Designing a minibinder against the LeuA allosteric domain

The target is a bacterial protein containing the allosteric (dimerisation) domain of 2-isopropylmalate synthase, LeuA. Its site combines a strand, an acidic loop and nearby helices.

Target sequence: MPERPVIVHVQESLEGGDVRVTVTLSWEDEEFSGQAVGGTGDSTLPRLVGEATLHAIEKVAHDAITLDLSAVATQELGDVRIALAQVDITNLSERFVGSAVIRDDDPSLATVRAVLDALNRRISLLDS

Starting binder, 67 residues: GRLSLVFDPKTHTATFTRHPEEDDGIRRTSSRVLAESQRLLRENPDGSPEAIRQALQDIMAANRLPQ

Modelled complex:
């Protein structure tokens, strides 16, 4: 039995002056994608990646939950950097925080993992 | 994971795909890669597809993470 969705890929498409981020997750041998659009800046891109991830998770749950990314941050803890994501399950009035260590100077991938970590306690909502 | 690039000359759109579960190599796009690529596309609206694709690959290679 899978314990959480698996990250298949993260895509960034440069469309005029914007970037479209697509995150694709795999759950029970099926793929689900979510998207967000915005700018390429260091303060913007992690939020877009987190939003795209939430949209993919909503599809894994077949829209049974409504998610909001209320905060994204990067923080130093000793000699490591960590990504933090605050996620609301708005239709259940619940809030969770997730974290992941930033590896290979890749805060975007760490943000995907932080969002998944935040929702790990409610992974049962993904079962059909 | 592997980073791959597709350039669609019809829409003048570059797409970077990160595959985090594949072999070592270029593992990410970054704000720098995206900003440099965006500038390249904006400054070369009539560039040949082959030249643009090569320049995008050069941007990716120049911004590769250390092993």
């Amino acid at each position: 039995m899978p314990e959480r969705p698996v990250i298949v890929h993260v895509q960034e498409s440069l469309e005029g002056g914007d970037v479209r981020v697509t995150v694709t997750l795999s759950w029970e041998d099926e793929e689900f994608s979510g998207q967000a659009v915005g700018g390429t800046g260091d303060s913007t891109l992690p939020r877009l990646v987190g939003e795209a991830t939430l949209h993919a998770i909503e599809k894994v749950a077949h829209d049974a939950i409504t998610l909001d990314l209320s905060a994204v941050a990067t923080q130093e803890l000793g000699d490591v950097r960590i990504a933090l994501a605050q996620v609301d399950i708005t239709n259940l009035s619940e809030r969770f925080v997730g974290s992941a260590v930033i590896r290979d100077d890749d805060p975007s991938l760490a943000t995907v993992r932080a969002v998944l970590d935040a929702l790990n306690r409610r992974i049962s909502l993904l079962d059909s | 994971g592997r980073l791959s690039l597709v350039f669609d000359p019809k829409t003048h759109t570059a797409t970077f795909t990160r595959h985090p579960e594949e072999d070592d190599g270029i593992r990410r796009t970054s704000s720098r890669v995206l900003a440099e690529s965006q500038r390249l596309l904006r400054e070369n609206p009539d560039g040949s597809p082959e030249a643009i694709r090569q320049a995008l690959q050069d941007i990716m290679a120049a911004n590769r993470l250390p092993q």

The binder's second strand pairs with the target's backbone at V10, E12 and L14, while its first helix lies over target E12 and L14. The target's acidic loop comprises D104, D105 and D106. All structures and binding effects here are computed, not measured. Mutations always refer to the binder.

1. Binder T17 hydrogen-bonds to target Q11 and rests against H9, while binder A35 grazes target T40. Which direction does predicted binding move with T17Y/A35E? Downward, so the starting design remains the current lead. The variant has no reliable bound structure. Losing threonine's hydrogen bond may matter, but either mutation could be responsible.

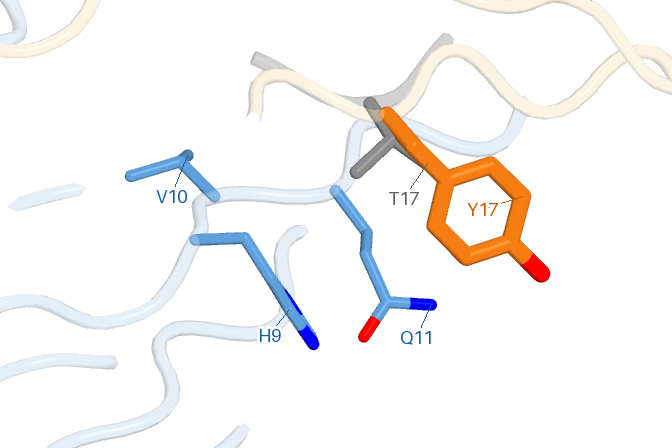
T17Y beside target H9, V10 and Q11, with the old side chain gray, the new one orange and target residues blue. Each close-up shows one of several predicted models, with close polar atoms joined by dashes; the text counts only contacts that most of the models share.

2. Binder H12 brushes target L14, and binder Q38 hydrogen-bonds to the backbone of target G17. True or false: H12R/Q38A strengthens predicted binding. True, and it becomes the current lead. R12 lightly contacts target L14 and E15, A38 settles against target L14, and binder T13 reaches target E15. These gains may outweigh the losses, which include binder R28's salt bridge to target D105, though neither mutation can be credited alone.

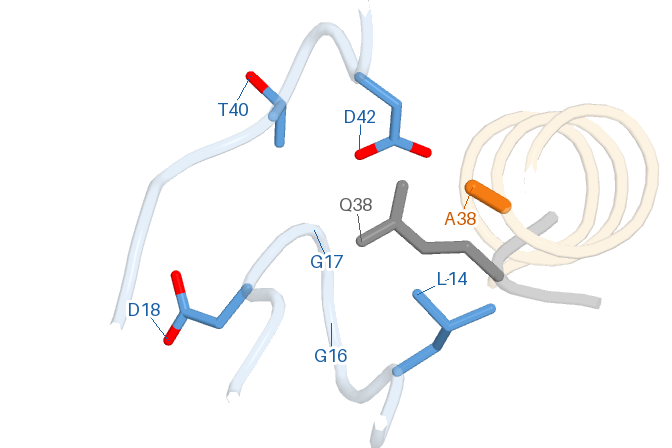
Q38A near target L14, G17, T40 and D42.

3. Binder R18 pairs with target V10 and forms salt bridges to E12 and D106, while binder E21 lies against target V6. In which direction does R18L/E21V shift affinity? Sharply downward, by prediction, so the lead stays. L18 keeps the backbone pairing and meets target L109, but its salt bridges vanish, as does binder R27's to target D104. V21 makes no lasting contact. Removing a positive charge from between acidic residues is a plausible cause, although E21V may contribute.

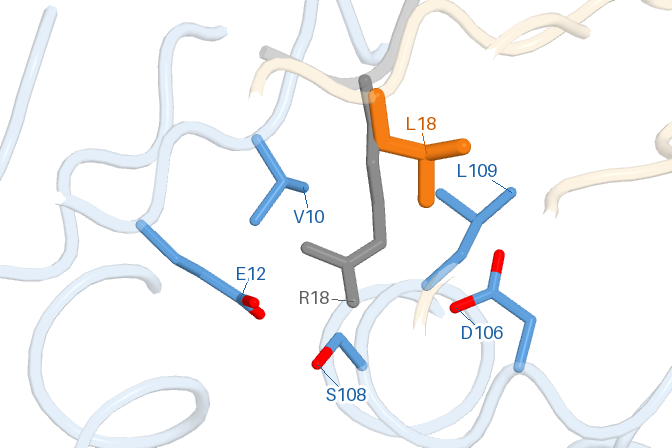
R18L among target V10, E12, D106 and L109.

4. Binder A14 shares a backbone hydrogen bond with target L14, and binder R18 bridges target E12 and D106. Is A14L/R18L a stronger binder than the current lead? No, it is predicted to be far weaker and is dropped. No dependable complex emerges. Lost charge may again matter, but the added bulk at position 14 is also a suspect.

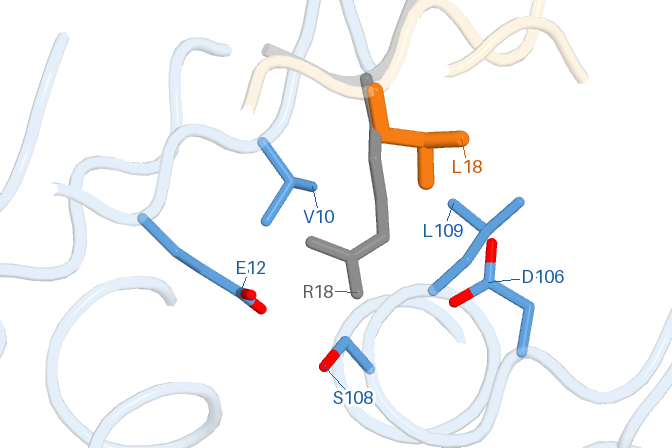
R18L with target V10, E12, D106 and L109.

5. Binder A14 meets target L14 through its backbone. Does A14V alone strengthen binding? No, computed binding gets much weaker, and the lead is unchanged. The variant cannot be placed with confidence. Valine usually suits strands, so the trouble may lie in this design's local packing, but no contacts are available to show it.

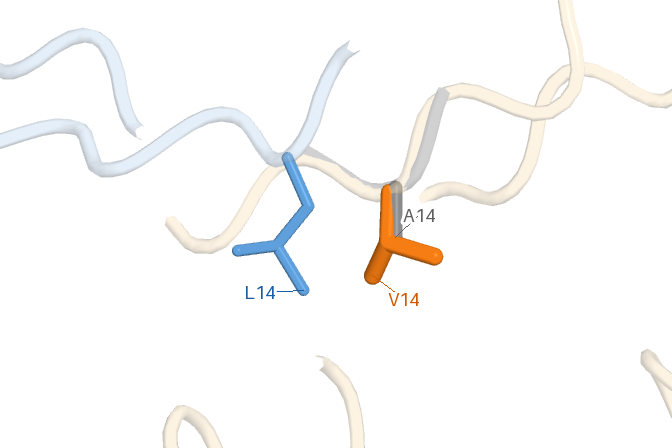
A14V beside target L14.

6. Binder L65 leans on target D104, and binder A14 pairs with target L14. Is A14G/L65K neutral for binding? No, it is predicted to be detrimental and is set aside. G14 retains the backbone bond, while K65 only skims target D104 despite their opposite charges. Glycine may loosen the strand, or leucine's packing may be missed.

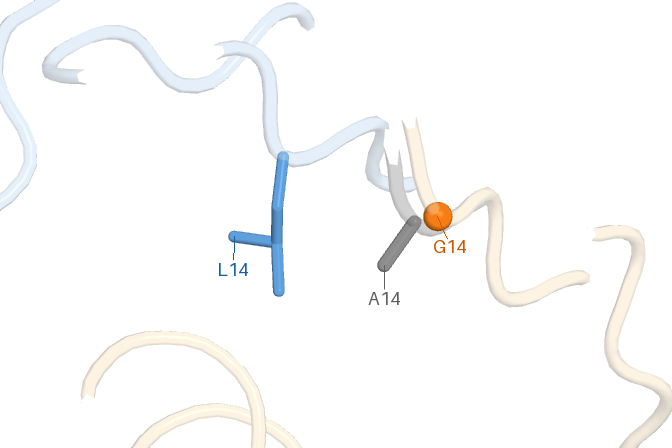
A14G beside target L14.

7. On the binder's helix, S37 grazes target L14 and L41 sits against it. Which way does modelled binding move with S37R/L41I? Steeply downward, so the lead holds. No trustworthy bound arrangement is found. A long, charged arginine may fit poorly here, or isoleucine's branching near the backbone may disturb the helix.

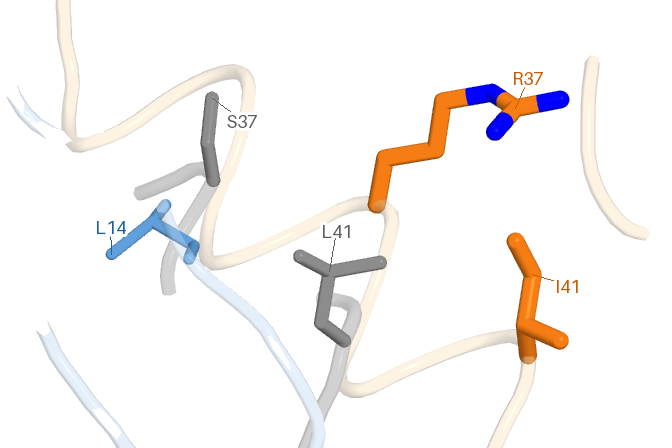
S37R/L41I near target L14, with the variant laid onto the earlier design's pose.

8. Binder T29, in a loop, rests against target D105. True or false: T29S strengthens binding. True, predicted binding improves greatly, making this the current lead. S29 keeps the contact and adds a hydrogen bond to target D105. Binder S30 gains a backbone bond to target D105 and contact with D106, and binder R18 reaches target L109. Removing threonine's methyl group probably lets this segment fit the acidic loop more closely.

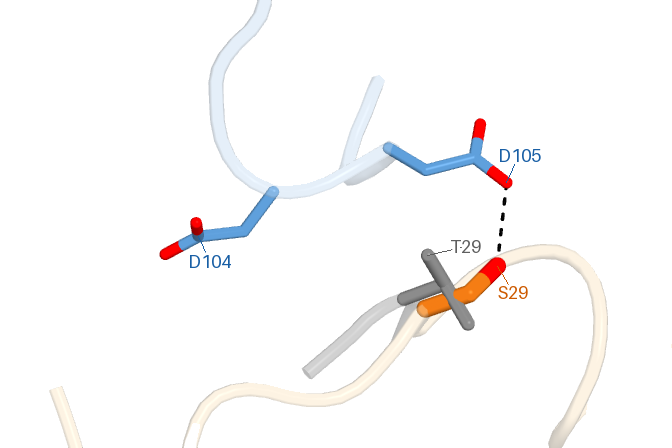
T29S beside target D104 and D105.

9. Binder F16 pairs with the backbone of target E12 and touches L14, while binder S30 bonds to the backbone of target D105 and touches D106. In which direction does F16L/S30P shift predicted affinity? Upward, and both mutations join the lead. L16 keeps only the backbone pairing, and P30 only the D106 contact. Binder T13 gains contact with target S13, but binder R18 and S31 lose some contacts. These changes do not readily explain the improvement, though proline may steady the start of the helix.

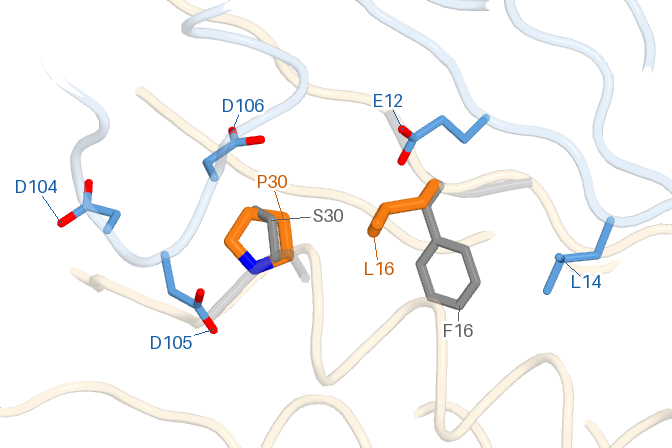
F16L/S30P with target E12, L14, D105 and D106.

10. Binder T13 touches target S13, and binder L34 covers target E12 and L14. Is T13I/L34F a stronger binder than the current lead? No, it is predicted to be about equivalent and is not kept. I13 contacts target E15 instead, while F34 additionally reaches target V19 and L45. A wider footprint need not bring a benefit.

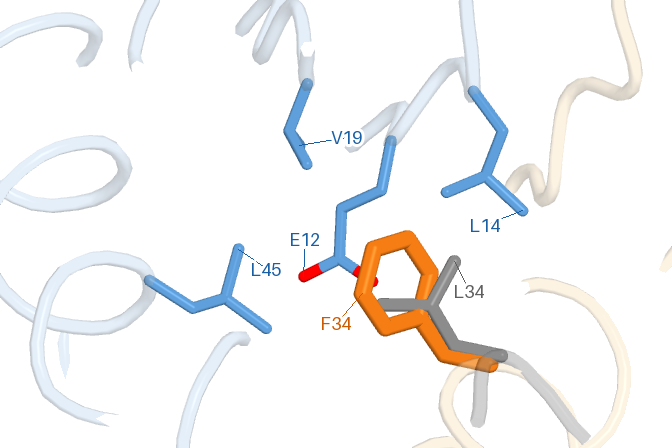
L34F among target E12, L14, V19 and L45.

11. Binder P30 rests on target D106, and binder L34 on target E12 and L14. Does P30F/L34I strengthen binding? No, modelled binding gets weaker, so the lead stands. F30 adds contact with target E12 and a backbone bond to D104, and I34 adds target L45. The extra contacts do not explain the decline. Losing proline's rigidity or placing isoleucine in the helix may carry a cost.

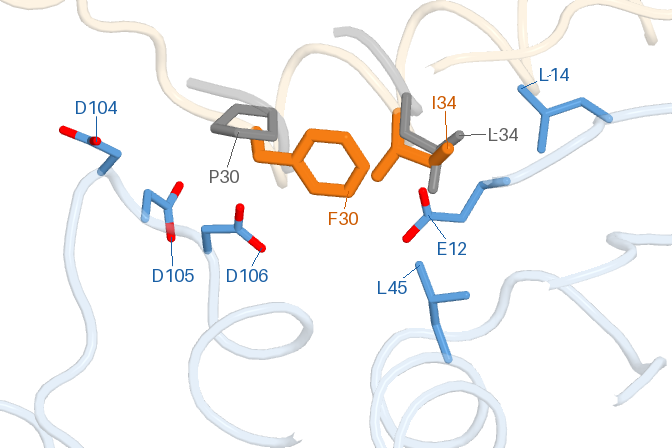
P30F/L34I with target E12, L14, L45, D104 and D106.

12. Binder H19 lies against target H9 at the end of the paired strand. Is H19Y neutral for binding? Yes, essentially neutral in the prediction, and the lead keeps histidine. Y19 makes the same contact, suggesting that either ring serves.

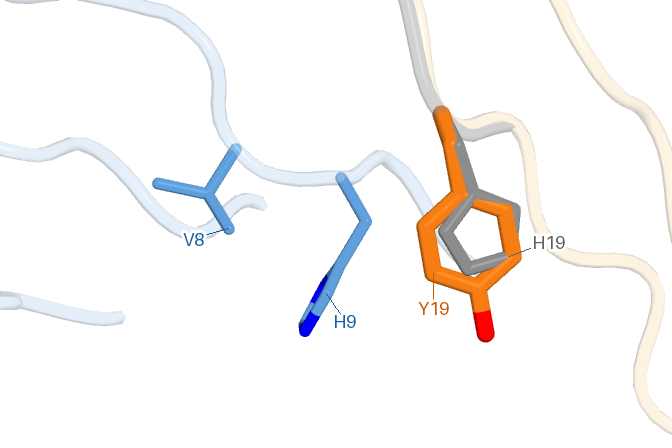
H19Y beside target V8 and H9.

13. In the current lead, loop residue R28 only brushes target D104. Which direction does computed binding move with R28F? Nowhere; it stays about flat, and the lead is retained. F28 is similarly peripheral, and binder P20 loses contact with target L109. The charge at position 28 seems to contribute little in this design.

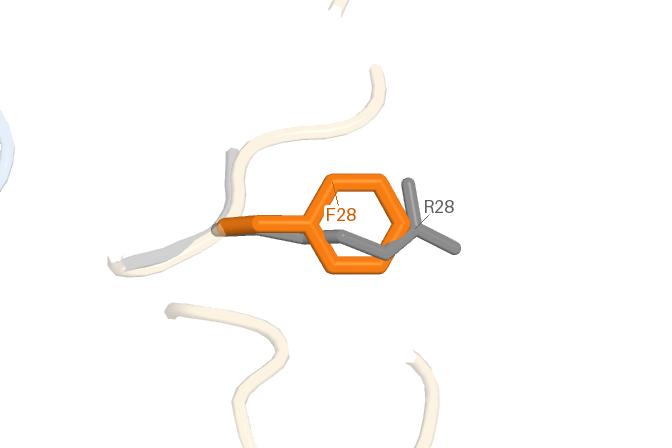
R28F, with no target residue close enough to be drawn.

14. Binder A14 still pairs with target L14, and binder L65 still touches target D104. True or false: A14V/L65I strengthens binding. False; predicted binding is essentially unchanged, and neither mutation is kept. V14 preserves the backbone bond and adds packing against target L14, while I65 maintains the D104 contact. The contrast with round 5 suggests that context matters: the mutations adopted since then, or L65I, may accommodate valine.

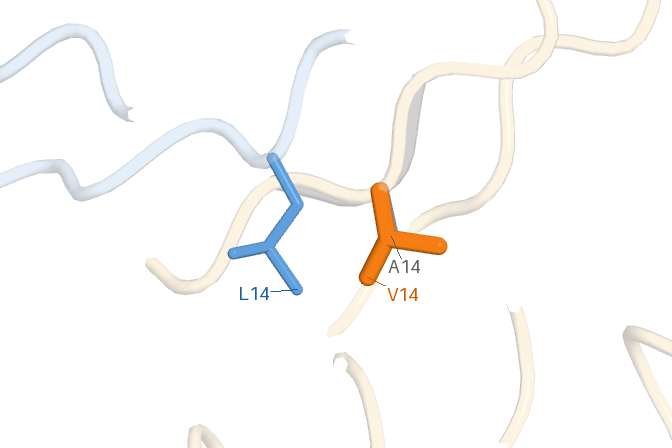
A14V next to target L14.

15. Binder L34 extends from the helix onto target E12 and L14. In which direction does L34A shift affinity? Downward; affinity is expected to drop, so leucine stays. A34 scarcely reaches either residue, and binder T15 loses its packing against target S13. Alanine is probably too short to cover this surface.

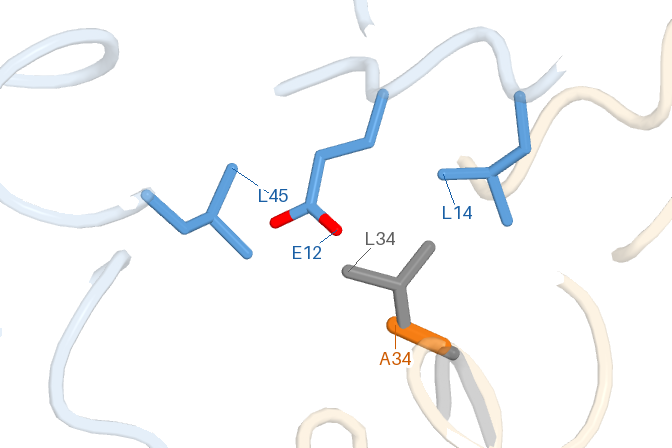
L34A near target E12, L14 and L45.

16. Binder S37 makes only glancing contact with target L14. Is S37L a stronger binder than the current lead? No, it is predicted to be far weaker and is discarded. L37 still hardly meets target L14, while binder A38 loses its contact there and binder L65 loses target D104. Bulk at position 37 may displace the helix, which would also fit round 7.

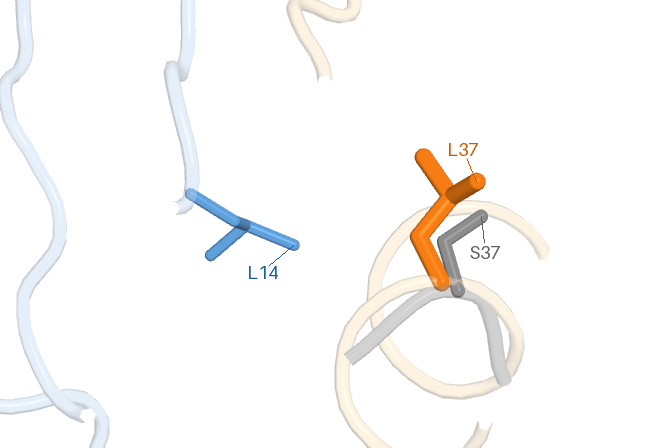
S37L beside target L14.

The best design is the lead from round 9, carrying H12R/F16L/T29S/S30P/Q38A. It is predicted to bind far better than the start, with a confidently modelled interface.

Final sequence: GRLSLVFDPKTRTATLTRHPEEDDGIRRSPSRVLAESARLLRENPDGSPEAIRQALQDIMAANRLPQ

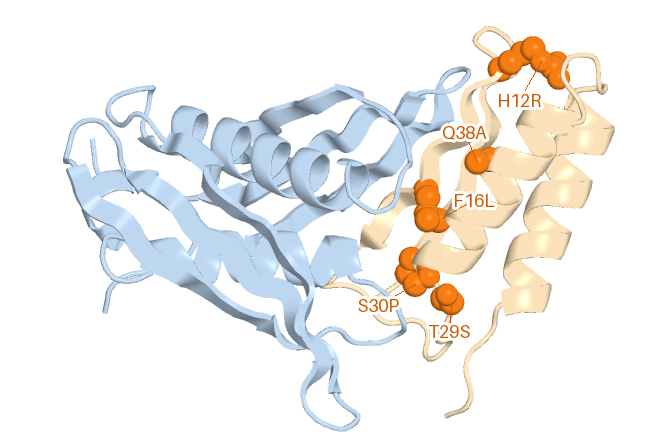
The final complex, with the target pale blue, the binder pale orange and side chains that differ from the start as orange spheres.

The predictions favor a binder whose positions 14, 16 and 18 pair with the backbone of target L14, E12 and V10. Along that strand, binder T15 and T17 offer hydroxyl groups to target S13 and Q11, and binder R18 places a positive charge between target E12 and D106. At the acidic loop, the clearest preference is serine at binder position 29, hydrogen-bonded to target D105. Around target L14, the favored helix has a sizeable hydrophobic residue at 34, a small residue at 37, and A38 and L41 in contact. Binder R12 with A38, and L16 with P30, are supported only as pairs.

The predictions argue against shrinking binder L34 or enlarging S37 and, from combined mutations only, against replacing R18 with leucine or T17 with tyrosine. Alanine is the safest choice at binder position 14, where tolerance of valine depends on context, while positions 19 and 28 accept the aromatic replacements tried without gaining from them.